# Substitutions in a nanobody designed against a Leptospira BolA family regulator

## The starting design

The starting design was a 114-residue nanobody (VHH) modelled against a BolA family transcriptional regulator from an unclassified Leptospira, possibly a single domain of that protein. All structures and binding effects described here were predicted by computation, and none was measured in the laboratory.

Target sequence: MRTTRIKNLLTDNFSPSKMEIIDFTNEHRGHSGQDGSDETHIRLHIGGEVFEDLTLLESHRRIQDCLKAEFASGLHALEIHILK

Starting nanobody sequence: QVQLVESGGGLVQVGGSLRLSCVVSGSFSRITLMGWYRQAPGKRREMVADIYRGGLIYYAGSVKGRFTISRDNAKKTSYLQMNNVKPEDTGVYYCRLLSGGSYWGQGTQVTVSS

Co-folded model of the target and the binder:
Amino acid sequence: MRTTRIKNLLTDNFSPSKMEIIDFTNEHRGHSGQDGSDETHIRLHIGGEVFEDLTLLESHRRIQDCLKAEFASGLHALEIHILK
Amino acid sequence: QVQLVESGGGLVQVGGSLRLSCVVSGSFSRITLMGWYRQAPGKRREMVADIYRGGLIYYAGSVKGRFTISRDNAKKTSYLQMNNVKPEDTGVYYCRLLSGGSYWGQGTQVTVSS
Repeated sequence: MRTTRIKNLLTDNFSPSKMEIIDFTNEHRGHSGQDGSDETHIRLHIGGEVFEDLTLLESHRRIQDCLKAEFASGLHALEIHILK
Repeated sequence: QVQLVESGGGLVQVGGSLRLSCVVSGSFSRITLMGWYRQAPGKRREMVADIYRGGLIYYAGSVKGRFTISRDNAKKTSYLQMNNVKPEDTGVYYCRLLSGGSYWGQGTQVTVSS
């Protein structure tokens, strides 16, 4: 499952102290080629010491790069919320 | 406590290579991030490279393609391979880590001679 792969990648690289991964693909049902089985729309809440010294832009870029294989394999949208 | 010891600095000719090492010792949890920063005389300390435990890597644009960062998690060691060095690479190189806090080494001097 994509959410399990995302959890493992983010844990392995960032060791987050807080993390929640929400599949919200069903809120976008009706988009061409979309269904819940593909987990194409993900909302991420994440926090940890690695983000404390990064700007918001840097944090988003590093998270997106960490997940680049998922974007290549069907992740369509990623909402990122950096937690304190 | 956590201690970081850099080694491998010295004189290197323009176009040459040098390998820096940073060994981490002491009592700590998993090392999330190991990084290398540098400071030239009269300049601000700047990020050179970061490597995350899971293998994600970032380089400063000025060193991308010439420097390679790696880490050995079992040895708690970070390496910075500096290839095709330039005069602007001269400076004090600092090892940094994140492991339940931010820690810095004392630095090792790299001097690139023409």

Residues are numbered sequentially along each chain, not by an antibody scheme. In CDR1, Thr32 rested against the target's Phe14, Ser15 and Val50. In CDR2, Asp50 formed a salt bridge with target Arg62, which Tyr52 and Tyr58 also contacted, while the stretch from Arg53 to Leu56 hydrogen-bonded to target Asp12 and Asn13. In CDR3, Arg96 paired with target Asp53, Leu98 lay against target Glu49 and Val50, and the backbones of Gly100 and Gly101 bonded to Glu49.

Each candidate carried one substitution and was compared with the parent sequence, meaning the best design up to that point.

## D50Y

D50Y was predicted to be unfavorable for binding. In CDR2, Asp50 had formed a salt bridge with target Arg62. Tyrosine offered only a neutral hydrogen bond, and the nanobody's Tyr52 lost its own bond to that arginine. A small carboxylate probably suited this positive charge better than a bulky ring. The substitution was not kept.

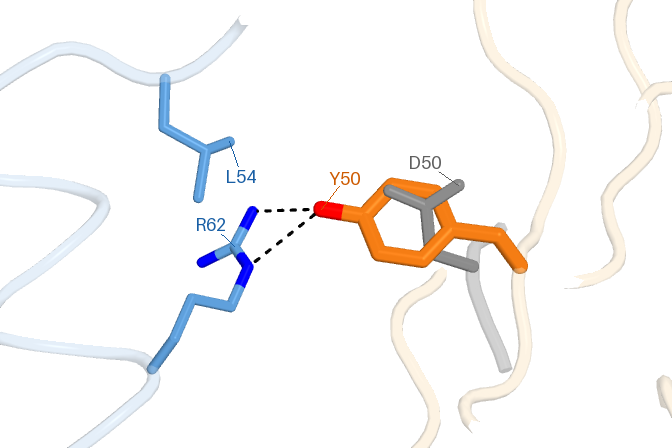
D50Y near target Leu54 and Arg62, with the old side chain in gray, the new one in orange and target residues in blue. Throughout, dashed lines are the polar contacts of just the one model drawn; only those that persist from model to model count as bonds in the text.

## R96T

The R96T candidate's predicted affinity was lower than that of the parent sequence. Threonine, short and uncharged, made no lasting target contact in place of the CDR3 salt bridge to target Asp53. In CDR2, Tyr52 also stopped packing against target Arg62, and Gly54 lost its bond to target Asn13, suggesting that the ion pair helped seat the wider interface. Arg96 was retained.

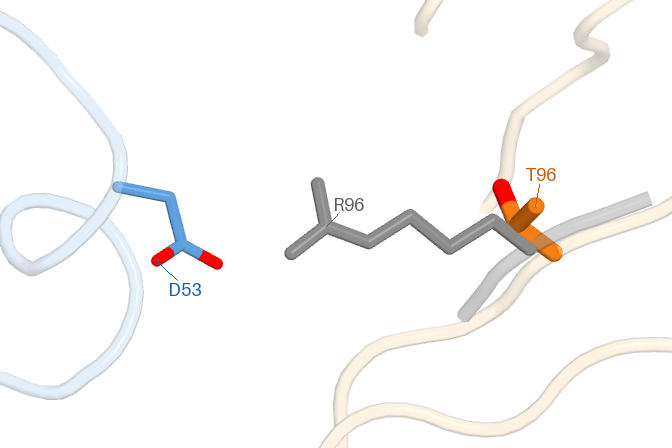
R96T shown with target Asp53.

## S99G

Modelled binding after S99G was stronger. Ser99 in CDR3 had only grazed target Glu49, whereas glycine hydrogen-bonded to it through the backbone. Glycine can adopt backbone angles that are costly for other residues, which may have let the loop turn toward the glutamate. This candidate became the parent sequence.

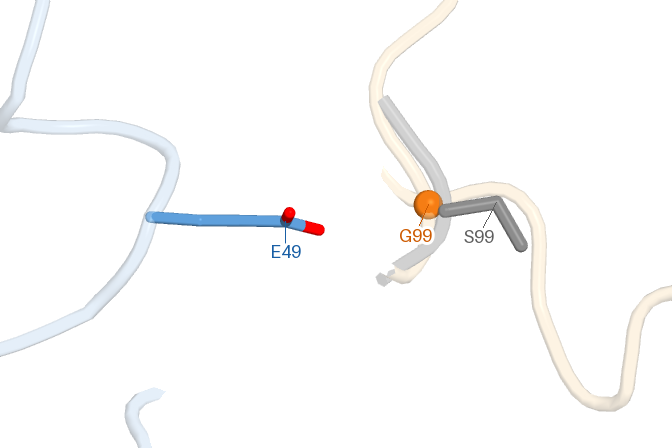
S99G shown with target Glu49.

## G54I

G54I was predicted to be strongly unfavorable. Gly54 in CDR2 had formed a main-chain hydrogen bond with the backbone of target Asp12. With isoleucine, no reliable binding arrangement emerged, so new contacts could not be assigned. Such a close approach to the target helix plausibly left no room for a side chain, and the candidate was dropped.

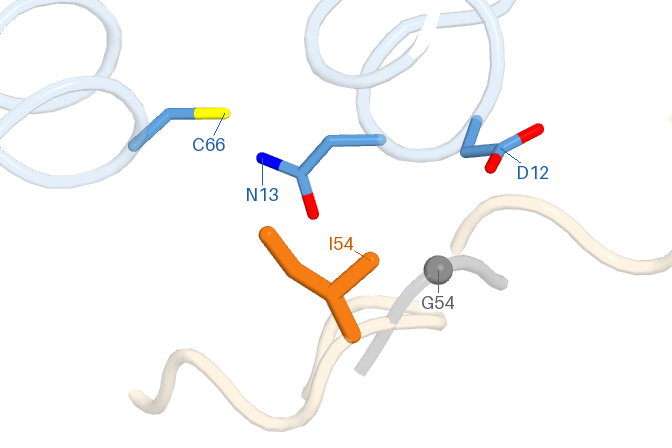
G54I shown with target Asp12, Asn13 and Cys66.

## R96N

Compared with the parent sequence, R96N had a much lower computed affinity. Asparagine is polar but lacks the charge and reach with which Arg96 had engaged target Asp53, and the nanobody could not be placed on the target with confidence. The missing charge fitted both this result and R96T, though it did not explain why asparagine fared worse. Arg96 stayed.

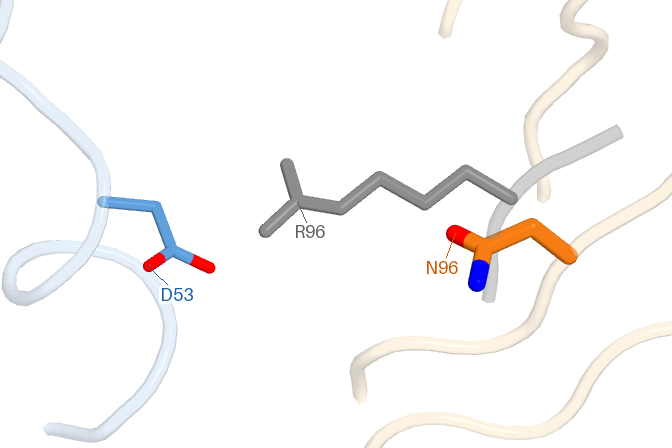
R96N shown with target Asp53.

## G55A

Binding after G55A was predicted to be weaker. The backbone of Gly55 in CDR2 had hydrogen-bonded to target Asn13, but alanine made only marginal contact there. Even a methyl group may have been enough to shift the turn away from its partner. The parent sequence was unchanged.

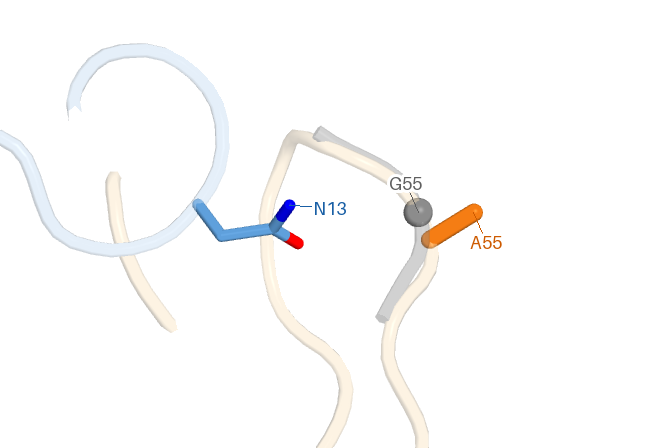
G55A shown with target Asn13.

## L98R

L98R had a favorable predicted effect on binding. Leu98 in CDR3 had rested against target Val50. Arginine instead packed along target Glu49, hydrogen-bonded to its backbone, and formed salt bridges with the target's Glu49, Glu52 and Asp53. A long, positive side chain appeared well matched to this acidic patch, outweighing the loss of a bond that the nanobody's Tyr58 had by then made with the backbone of target Arg61. Arg98 joined Gly99 in the parent sequence.

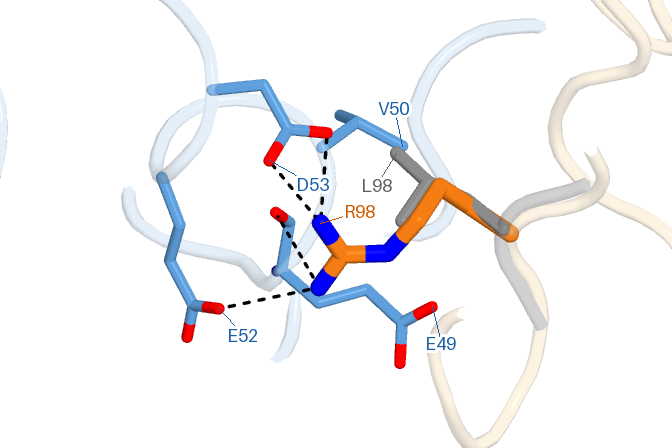
L98R shown with target Glu49, Val50, Glu52 and Asp53.

## L56I

The modelled affinity of the L56I candidate fell far below that of the parent sequence. Leu56 in CDR2 had nestled against the target's Phe14, Asp65 and Cys66. Isoleucine kept the backbone bond to target Asn13 and packed against Asn13 and Cys66, but no longer reached Phe14 or Asp65. Because these isomers are similarly hydrophobic, the likely cause was shape, with isoleucine branching closer to the backbone. Leu56 was retained.

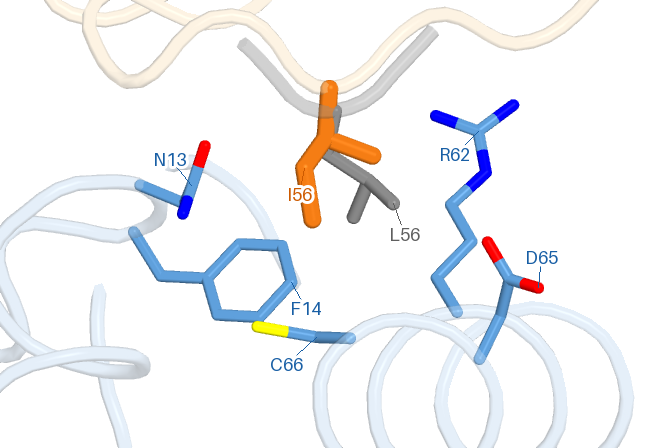
L56I shown with target Asn13, Phe14, Arg62, Asp65 and Cys66.

## G99P

Predicted binding after G99P was much weaker. The backbone bond from Gly99 to target Glu49 gave way to a glancing contact, and Thr32 in CDR1 lost its packing against target Val50. Proline has no amide hydrogen to donate and restricts the backbone, either of which could have undone what glycine provided. The candidate was discarded.

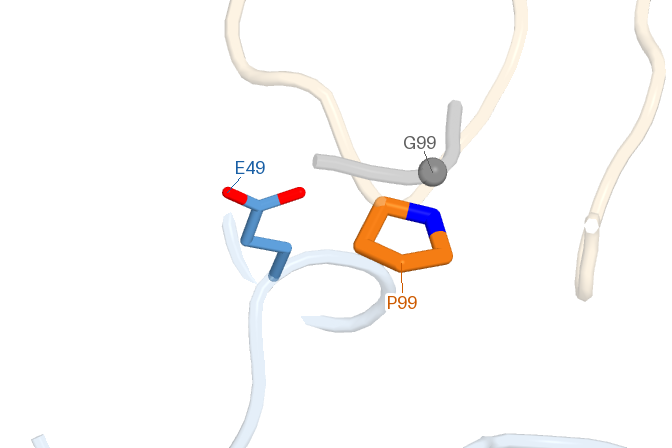
G99P shown with target Glu49.

## G101A

For binding to the target, G101A was computed to be highly unfavorable. By this stage Gly101 in CDR3 only brushed target Glu49, and alanine made no persistent contact. However, the neighboring Gly100 lost its backbone bond to Glu49. Gly101 therefore seemed to matter through the loop shape it allowed, and it remained in place.

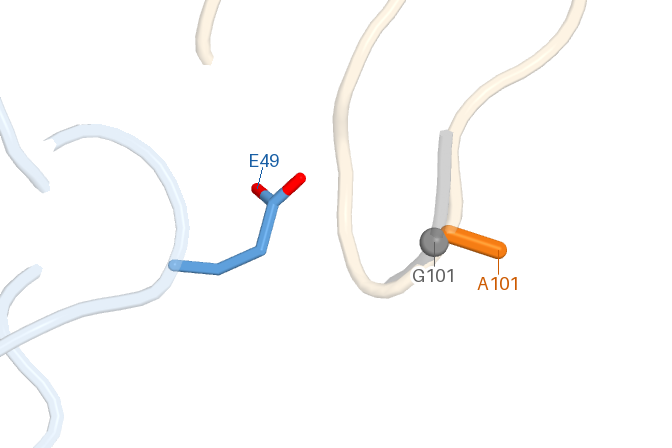
G101A shown with target Glu49.

## Y58I

The Y58I candidate had a higher predicted affinity than the parent sequence. Tyr58 in CDR2 had lain against target Arg62 and Asp65 and hydrogen-bonded to the latter. Isoleucine kept only the packing against Arg62. The contacts did not explain the gain, although they suggested that the bond to Asp65 was dispensable. Ile58 was carried forward alongside Arg98 and Gly99.

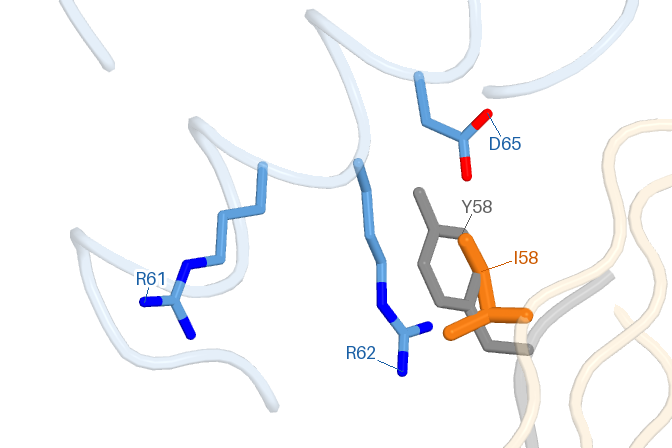
Y58I shown with target Arg61, Arg62 and Asp65.

## G54F

Computed binding after G54F was far weaker. In the parent sequence, the Gly54 backbone bonded to both the main chain of target Asp12 and target Asn13. Phenylalanine, like isoleucine earlier, yielded no dependable model of the complex. This reinforced the inference that the CDR2 turn could not accommodate bulk here, and glycine was kept.

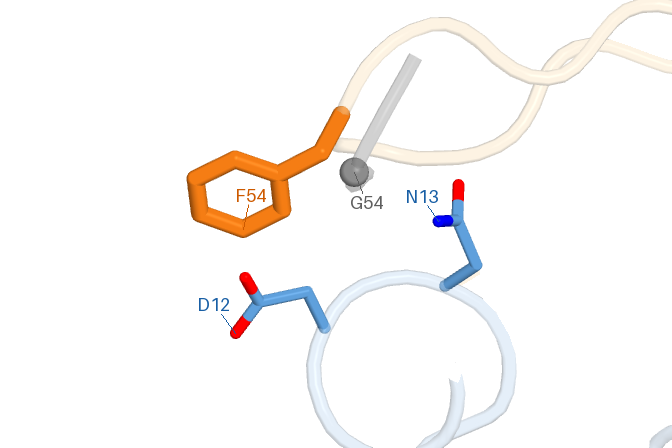
G54F shown with target Asp12 and Asn13.

## R96K

R96K had essentially no predicted effect on binding. Lysine preserved the salt bridge that Arg96 had made with target Asp53. Together with the threonine and asparagine results, this suggested that the position needed a long, positive side chain, but not arginine specifically. With no clear gain, the parent sequence kept Arg96.

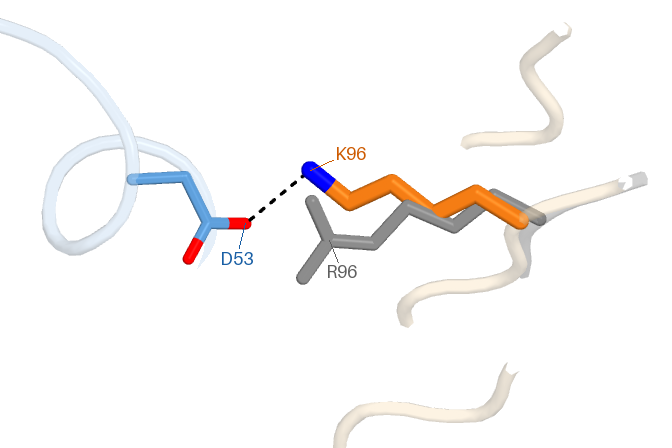
R96K shown with target Asp53.

## G100N

The expected affinity of the G100N candidate was about the same as that of the parent sequence. Asparagine maintained the backbone bond from this CDR3 position to target Glu49 and added no contact. It also tolerates some backbone angles typical of glycine, which may explain the easy exchange. The substitution was not carried forward.

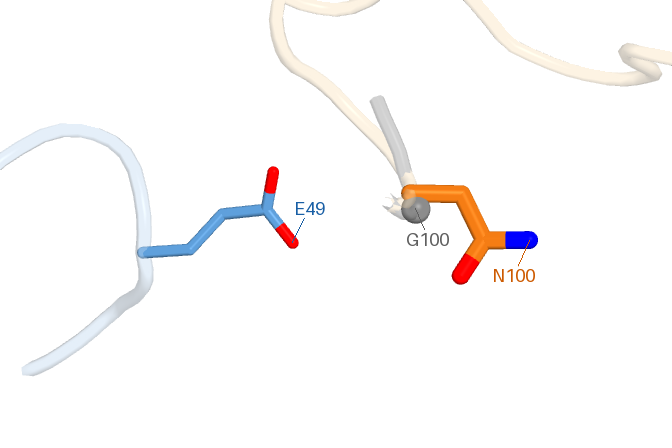
G100N shown with target Glu49.

## R98A

Binding after R98A was modelled as weaker. Alanine barely reached target Val50 and made none of the salt bridges to target Glu49, Glu52 and Asp53. The packing and hydrogen bonding of Arg98 with Glu49 disappeared, as did the backbone bond from the adjacent Gly99. Arginine thus appeared both to complement the acidic patch and to hold the loop against it, and it was retained.

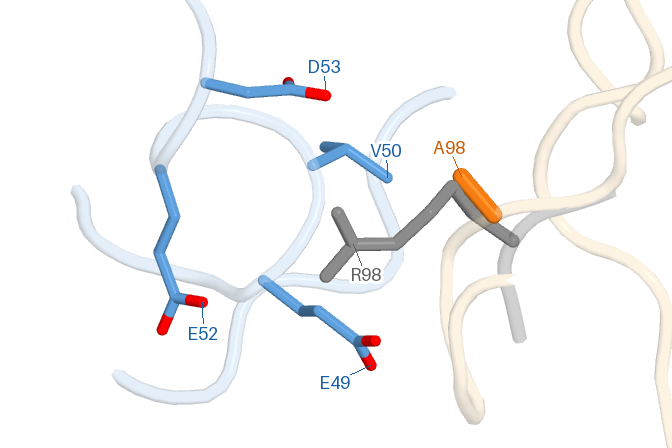
R98A shown with target Glu49, Val50, Glu52 and Asp53.

## G99R

The predicted effect of G99R was unfavorable. Arginine kept the backbone bond to target Glu49 but formed no salt bridge, while the nanobody's Arg98 lost its own bridge to that glutamate. Serine, proline and arginine had all fared worse than glycine here, suggesting that a side chain interfered with the loop's best fit. Gly99 stayed.

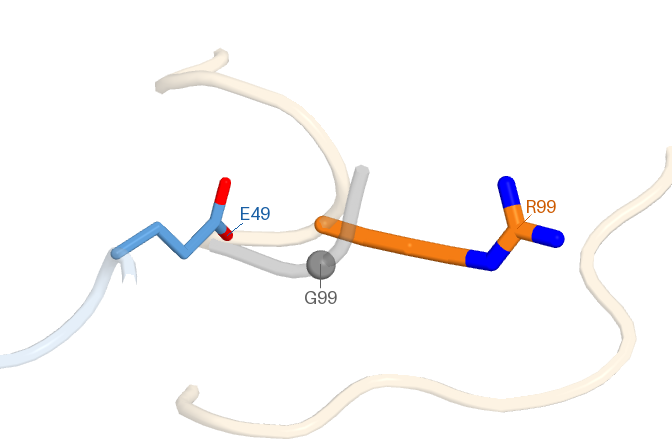
G99R shown with target Glu49.

## G101R

Relative to the parent sequence, G101R had a lower predicted affinity. Arginine found no stable partner where Gly101 had lightly touched target Glu49. Elsewhere, the nanobody lost the hydrogen bonds from Thr32 to target Ser15 and from Gly99 to Glu49, along with the packing of Tyr52 against target Val50. As with alanine, an altered loop shape was a plausible cause, though the contacts did not explain why the larger residue cost less. The candidate was set aside.

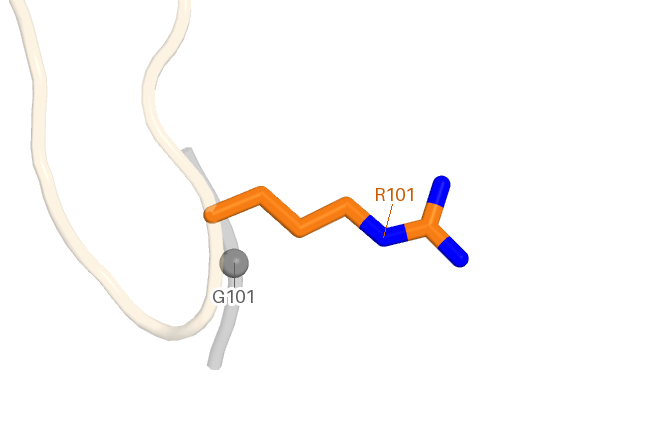
G101R, with no target residue close enough to be drawn.

## The final design

The best design combined S99G, L98R and Y58I. It was predicted to bind far better than the starting design, and its interface was modelled with confidence.

Final nanobody sequence: QVQLVESGGGLVQVGGSLRLSCVVSGSFSRITLMGWYRQAPGKRREMVADIYRGGLIIYAGSVKGRFTISRDNAKKTSYLQMNNVKPEDTGVYYCRLRGGGSYWGQGTQVTVSS

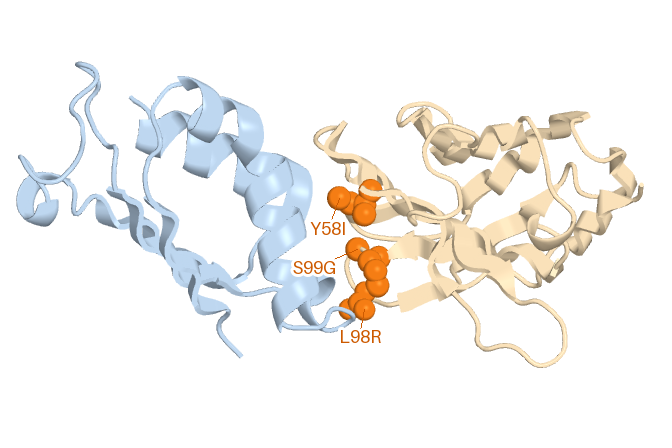
The whole final complex, with the target in pale blue, the nanobody in pale orange and the side chains that differ from the start as orange spheres.

## What the predictions favored for this target

The predictions favored precisely placed complementary charges. The target's acidic patch of Glu49, Glu52 and Asp53 was best met by arginine at nanobody position 98 and arginine or lysine at 96, while target Arg62 was better served by aspartate than tyrosine at 50. Short, neutral residues at 96 or 98 weakened predicted binding, as did extra arginines at 99 or 101.

They also favored glycine where the nanobody's loops ran close to the target: at 54 and 55 beside target Asp12 and Asn13, and at 99 and 101 near target Glu49. Bulky residues at 54, proline at 99 and alanine at 101 were especially costly, whereas position 100 accepted asparagine.

Nonpolar side chains needed the appropriate shape. Leucine was strongly preferred to isoleucine at 56, against target Phe14, Asp65 and Cys66, and isoleucine was preferred to tyrosine at 58, against target Arg62. The nanobody's Thr32 and Tyr52 covered target Phe14 and Val50 in both the starting and final models, but were never substituted, so their requirements remained untested.